# Reading side-chain swaps in a minibinder for a winged helix-turn-helix regulator

The starting design is a 64-residue minibinder with two helices, modelled against a winged helix-turn-helix transcriptional regulator from Hyphomicrobiales.

Target sequence: MPAIAENDATTEEEIDLRDLTDSIGFLTRLAQVRTYEVFFEDLGSHGLRPGEFSTLLLIGRNPGIRQGLVAQTLRIKPAHMTKLIRAFEDRGLVERTIPDHDRRSVRLTLTEAGREFLGNYRESFKQHEKNLNAPLTDSELVTLRRLLRKYAGFPGEEQK

Starting binder: RRRGRRGWSRTMRRLFSAYMEVNDVLQALNQAGDDDDTDELAVVADDILNELWQAMIAVRKAEQ

Here is the predicted structure of the unmutated complex.
Amino acid sequence: MPAIAENDATTEEEIDLRDLTDSIGFLTRLAQVRTYEVFFEDLGSHGLRPGEFSTLLLIGRNPGIRQGLVAQTLRIKPAHMTKLIRAFEDRGLVERTIPDHDRRSVRLTLTEAGREFLGNYRESFKQHEKNLNAPLTDSELVTLRRLLRKYAGFPGEEQK
Amino acid sequence: RRRGRRGWSRTMRRLFSAYMEVNDVLQALNQAGDDDDTDELAVVADDILNELWQAMIAVRKAEQ
Repeated sequence: MPAIAENDATTEEEIDLRDLTDSIGFLTRLAQVRTYEVFFEDLGSHGLRPGEFSTLLLIGRNPGIRQGLVAQTLRIKPAHMTKLIRAFEDRGLVERTIPDHDRRSVRLTLTEAGREFLGNYRESFKQHEKNLNAPLTDSELVTLRRLLRKYAGFPGEEQK
Repeated sequence: RRRGRRGWSRTMRRLFSAYMEVNDVLQALNQAGDDDDTDELAVVADDILNELWQAMIAVRKAEQ
């Protein structure tokens, strides 16, 4: 949505947005778009798309996690998860293992290169989080997270 | 004034808009029930997202 009040006869003047800025649907869509824009600006050339970082992080925090559980946790279709893991494996970031006693269970760990990649990425990600959250104070951010979970129907703030 | 109104070219805005639309499709497929067809479609959508992302990177580099 263009917001420059300049040579566009309707957008150059100060547009009255009062009813739109009360719409939760309008606000959440704009927020979503902003999160992707900021991610691309900050991290776009660092080798991961949105969502791929979450997968590597989950594997790193849970060495030996089953591939199926990663897919379930991140709500990713099984074939899509297999493709993503194959791409990480081809890049040398993730290693698959199959236990002798359960050959149908694919288990995932980060390689040394995967741990190094994630460590190098972490500093850029911290700055990205600061950029993304900059319009809000710390207390506003805590409140926003709570309200968004409630509005989205995520009772897991108590239960996880 | 934030650069968040961005300095993105029209080409970049078109690619990003396409990215967001395909991403919406992928999320809808991920919420669908278990089905071989939706599983295959999710892979196709992800391939398209990767191509769009790489195109955005290339455009940004060319525009410096």

Every structure and outcome here comes from computational prediction, not experiment.

The binder's first helix lays F16, Y19 and M20 along the target's V33–Y36 stretch, while binder W8, M12, W53, M56, I57 and R60 gather around target F40. Nearby, the binder's D46 and D47 face a basic patch formed by target R49 and K83. Each candidate is compared with the baseline, meaning the best design so far, and all swaps are in the binder.

## G4S, L26A, I57Y, R60V

With these swaps, the modelled complex seems more loosely bound. Alanine at 26 no longer reaches target H80, tyrosine at 57 leaves target F40 and G44 for S45, and valine at 60 cannot make arginine's hydrogen bonds to the target backbone. Any of these could contribute.

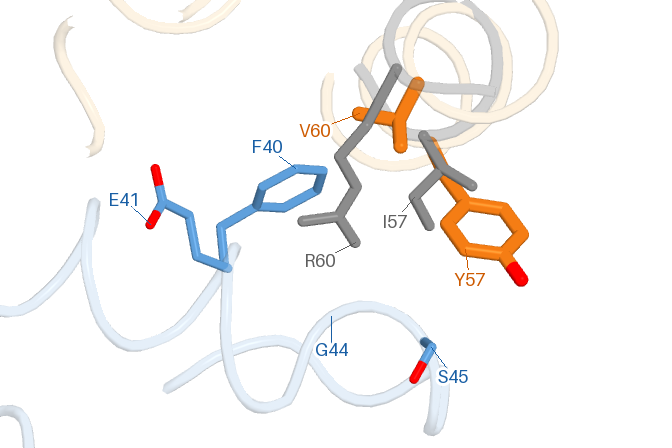
I57Y and R60V near target F40, E41, G44 and S45, with old side chains gray, new ones orange and target residues blue. Throughout, dashed lines are the polar contacts of just the one model drawn; the text counts only contacts that most of the models share.

## G4V, L26M, I57V

The predicted verdict on this candidate is neutral, so the baseline stays. Methionine at 26 still meets target H80, and valine at 57 still meets F40. Binder R60 loses its hydrogen bonds to the target backbone at no apparent cost, suggesting they matter little.

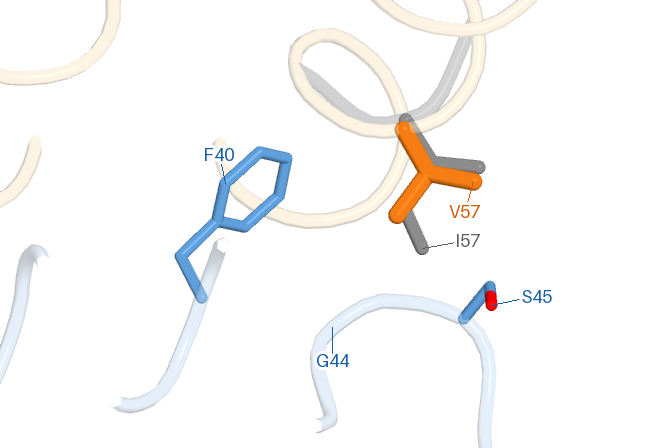
I57V beside target F40, G44 and S45.

## Y19E, D39N, D46Y

Following these swaps, the complex shows impaired predicted binding. Tyrosine at 46 lies against target H80, K83 and L84, but gives up aspartate's salt bridges to R49 and K83. Glutamate at 19 supplies its own bridge to target R49 while abandoning Y36, apparently too little compensation.

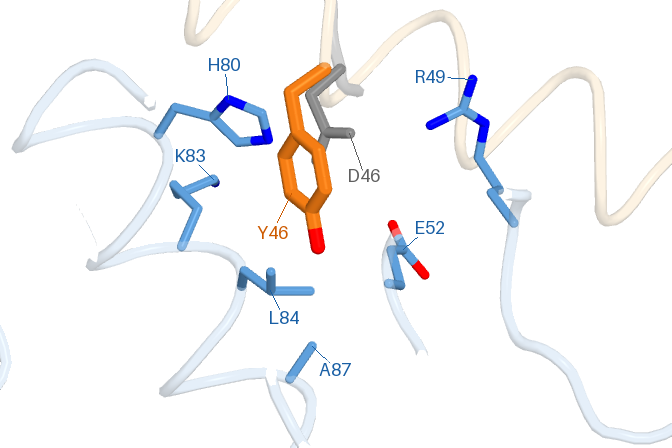
D46Y among target R49, H80, K83 and L84.

## D24A, D46E, L49I, M56E

When these swaps are introduced, the predicted complex is weaker. The binder cannot be placed reliably, so its new contacts are unknown. Removing the acid that paired with target R29 and putting a charge where methionine met target F40 are plausible liabilities.

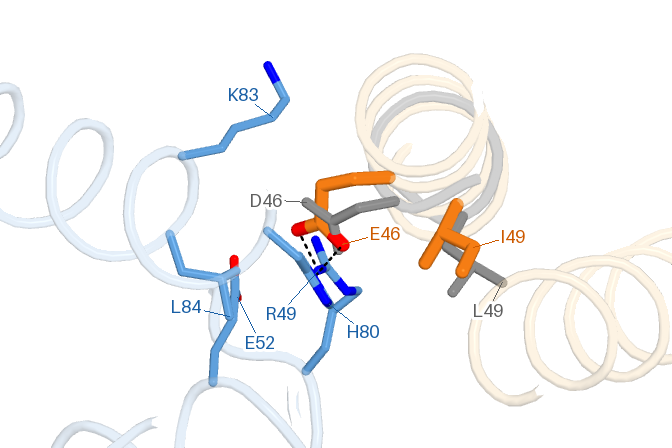
D46E and L49I with target R49, H80 and K83.

## R6E, R13V, D46L

With this set, the binder seems less tightly held in the model. Leucine at 46 still touches target H80, but cannot hydrogen-bond to it or pair with R49 and K83. Since the arginines at 6 and 13 had little or no target contact, the lost aspartate is the likeliest cause.

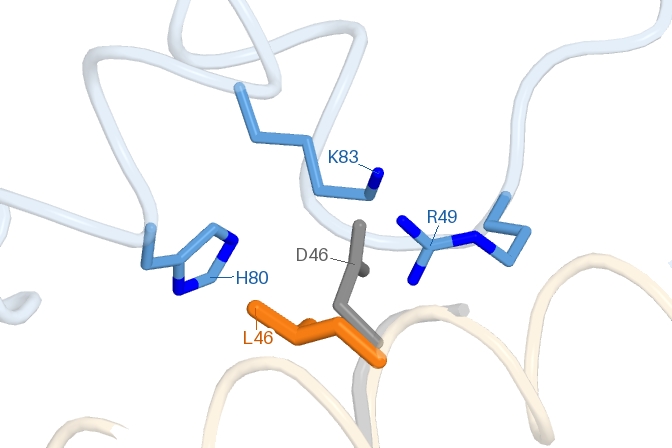
D46L facing target R49, H80 and K83.

## T38E, W53Y, R60L

This candidate comes out as a predicted loss. Tyrosine at 53 gains a hydrogen bond to the backbone of target L48, but misses F39 and P50, which the larger tryptophan covered. Positions 38 and 60 also lose hydrogen bonds to the target, so the blame may be shared.

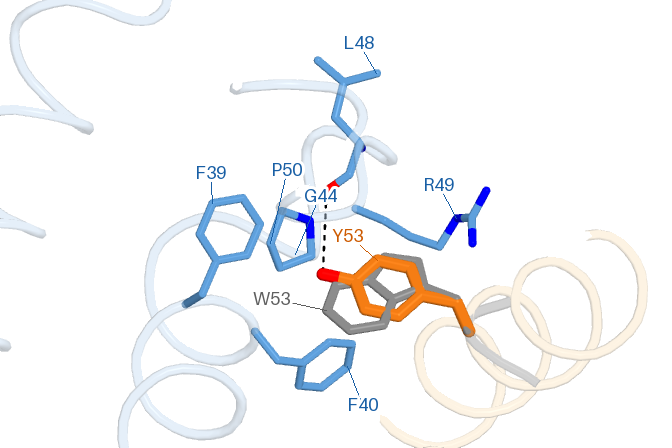
W53Y amid target F39, F40, L48, R49 and P50.

## N23F, V43I, W53L

After these swaps, computed binding is impaired. Leucine at 53 also fails to reach target F39 and P50, hinting that this site suits a broad ring. Phenylalanine at 23 stays against target Y36 without asparagine's hydrogen bond, and isoleucine at 43 keeps target K83 but leaves A79.

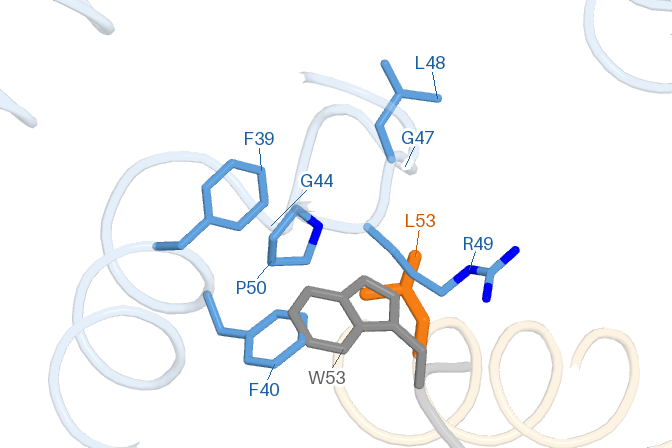
W53L with target F39, F40, G47, R49 and P50.

## R5P, T38S, V43I

Once these go in, the predicted complex is tighter, and all three swaps enter the baseline. The direct contacts explain little: proline at 5 stays clear of the target, serine keeps threonine's hydrogen bond to target K77, and isoleucine rests on K83. A subtle repositioning may help, since binder D39 now forms a salt bridge with K77, and binder Y19 and L49 settle against target R49.

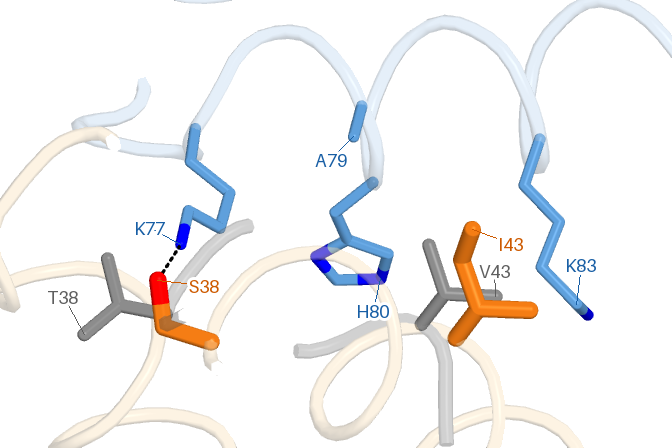
V43I and T38S near target K77, A79, H80 and K83.

## Q31D, W53E, M56Y

With these changes, the modelled complex seems looser. Glutamate at 53 forms a salt bridge with target R49 but surrenders F39, F40 and P50. Tyrosine at 56 reaches target F40 and L43, yet that and the new charge pair apparently cannot replace tryptophan's nonpolar coverage.

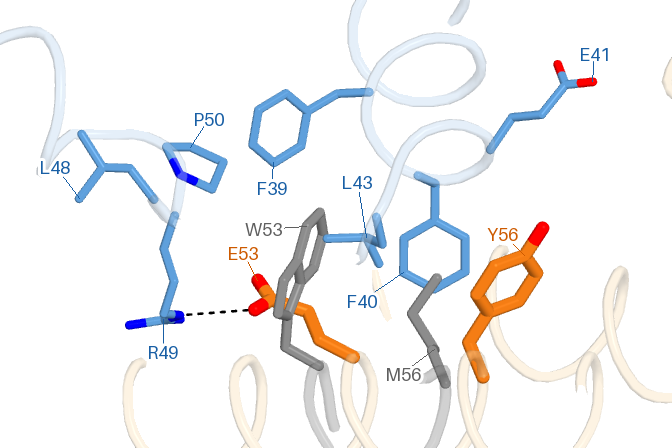
W53E and M56Y around target F39, F40, L43, R49 and P50.

## V25I, N50D, R60W

The predicted verdict is a gain, and this candidate becomes the baseline. Tryptophan at 60 trades a salt bridge with target E41 for contact with F40, enlarging the aromatic cluster. Aspartate at 50 turns a hydrogen bond to target R49 into a salt bridge, though it sits near the like-charged E52. Binder R6 and R13 also pair with target E41 and E37, so no single swap can take the credit.

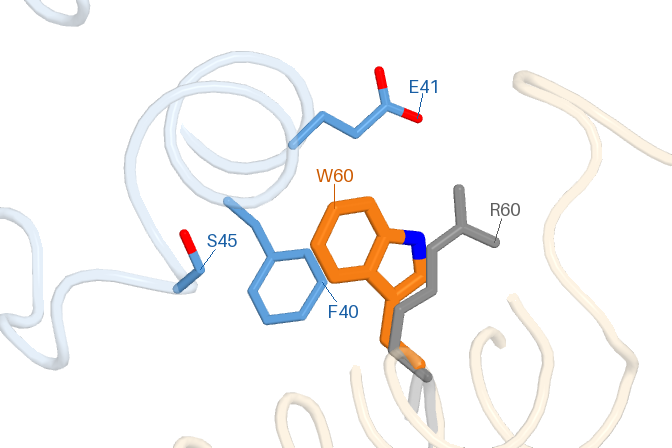
R60W beside target F40, E41 and S45.

## M12E, F16V, D24G, I43L

Following these swaps, predicted binding is severely impaired. Position 12 loses target F40, the smaller valine at 16 loses V33, and position 24 loses its salt bridge to R29. Stripping so much from the first helix, and adding a helix-destabilizing glycine, probably outweighs the wider contact of leucine at 43.

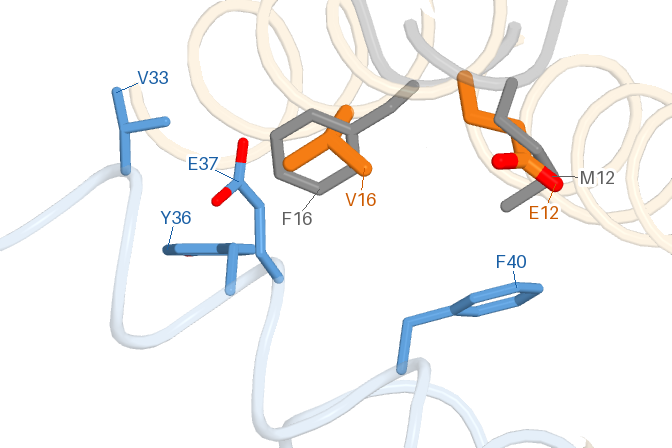
F16V and M12E along target V33, Y36, E37 and F40.

## L29V, Q31N, D50F, Q54M

When this set is introduced, the computed complex is weaker. Phenylalanine at 50 lies against target R49 but offers it no counter-charge. Binder N30 also loses its hydrogen bond to target H80, and valine at 29 touching target K77 does not appear to compensate.

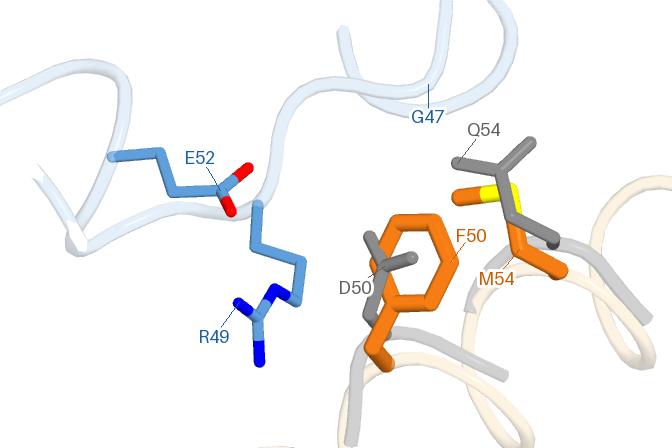
D50F and Q54M near target G47, R49 and E52.

## R13I, R14E, V44E, K61E

With these swaps, the modelled complex seems more tightly bound, and all four are carried forward. Contacts don't explain it: none of the new side chains engages the target consistently, and position 13 gives up a salt bridge to target E37. The binder's more negative charge might suit the target's basic patch, but that is conjecture.

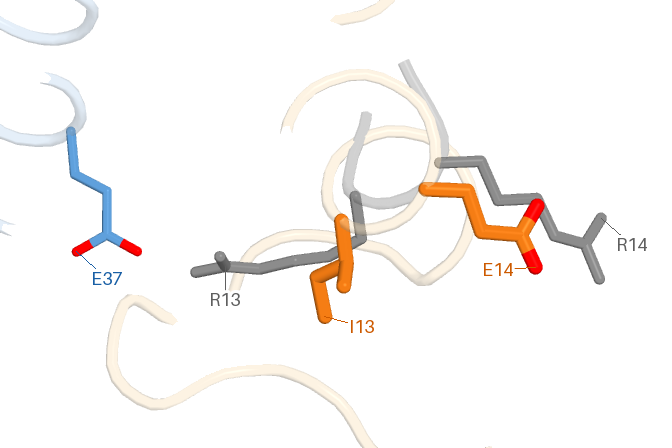
R13I and R14E with target E37.

## R6E, I13R, A32M

The prediction here is neutral, leaving the baseline in place. Glutamate at 6 loses arginine's contacts with target E37 and E41, but also ends its like-charge encounter with R34, and these effects may cancel. The restored arginine at 13 finds no lasting partner, and methionine at 32 only grazes target K77.

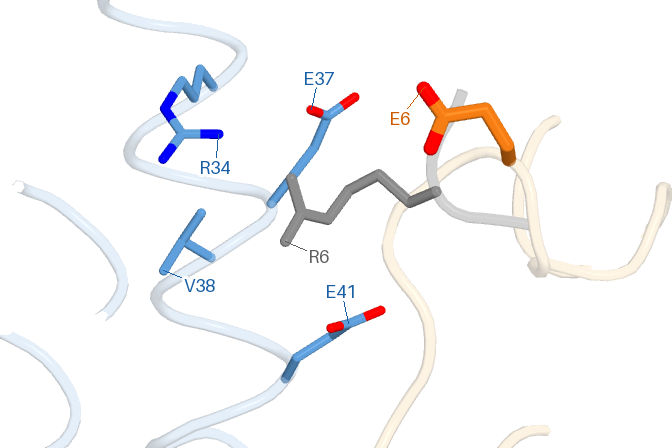
R6E near target R34, E37, V38 and E41.

## N30S, A42K, I43V

After these swaps, the complex shows sharply impaired predicted binding. Asparagine at 30 touched target I76 and hydrogen-bonded to both H80 and the K77 backbone, and the shorter serine does none of this. Lysine at 42 also puts a positive charge against target K77, whose hydrogen bond to binder S38 disappears.

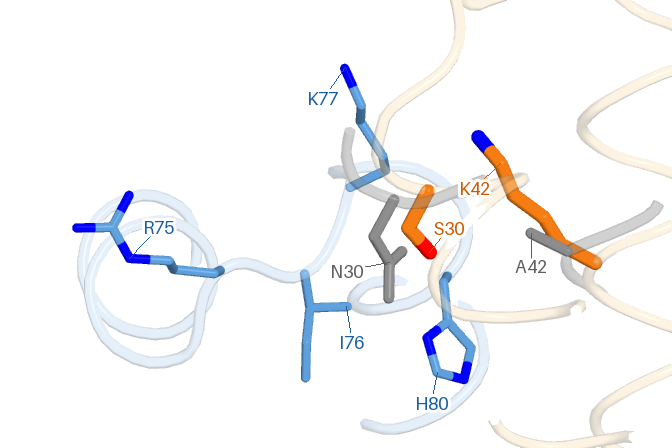
N30S and A42K beside target R75, I76, K77 and H80.

## W8F, D39V, D47Y

When these go in, the predicted complex is much weaker. Phenylalanine at 8 keeps tryptophan's neighbours but lacks the ring NH to hydrogen-bond to target E41. Replacing the aspartates removes their salt bridges to target K77 and K83, which likely adds to the cost, even though binder D34 picks up K77.

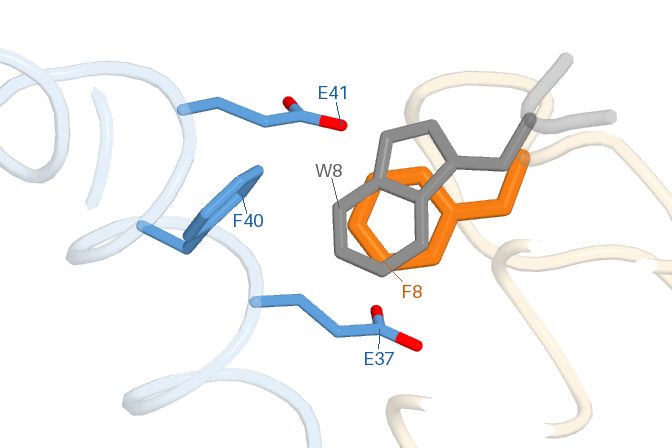
W8F against target E37, F40 and E41.

## R6Q, L26T, L49F

With this set, the modelled complex seems far more loosely bound. Threonine at 26 only brushes target H80, and binder N30 loses its hydrogen bond to that histidine. Phenylalanine at 49 still meets target R49. Glutamine at 6 loses contact with the target, but so did glutamate in a neutral candidate, making the disturbance around H80 the likelier explanation.

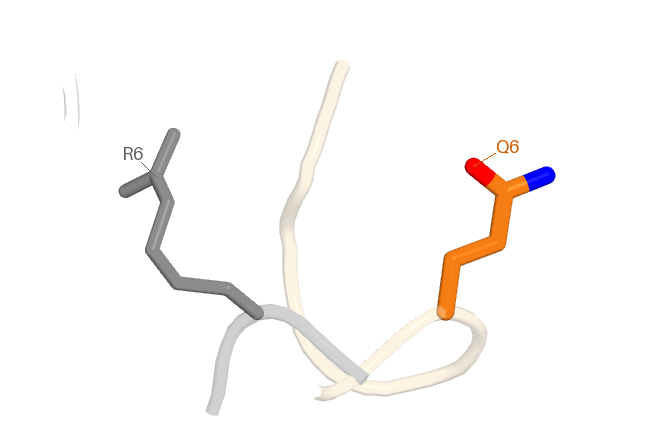
R6Q, with the old binder laid onto the new pose and no target residue close enough to draw.

## What this target wants from a binder

The best design carries R5P, R13I, R14E, V25I, T38S, V43I, V44E, N50D, R60W and K61E. It is predicted to bind far better than the start, with a confidently modelled interface.

Final binder: RRRGPRGWSRTMIELFSAYMEVNDILQALNQAGDDDDSDELAIEADDILDELWQAMIAVWEAEQ

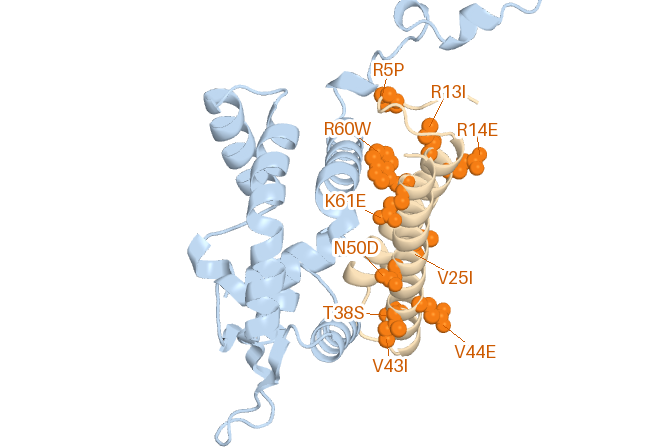
The final complex, with the target pale blue, the binder pale orange and side chains that differ from the start as orange spheres.

Because swaps came in groups, preferences at single positions are inferences. Around target V33, Y36 and F40, the predictions favor large nonpolar or aromatic binder side chains: W8, M12, F16, Y19, M56 and W60, with W53 spanning target F39, F40, R49 and P50. Binder position 57 appears to tolerate either isoleucine or valine.

Opposite the target's basic residues, they favor binder aspartates: D24 for R29, D39 for K77, D47 for K83, and D46 for both R49 and K83. Target H80 seems best served by leucine or methionine at binder position 26, together with N30, which also holds the K77 backbone.

The predictions disfavor shrinking or charging the nonpolar cluster, trading interface aspartates for hydrophobic residues, shortening binder positions 26 or 30, and placing a lysine next to target K77.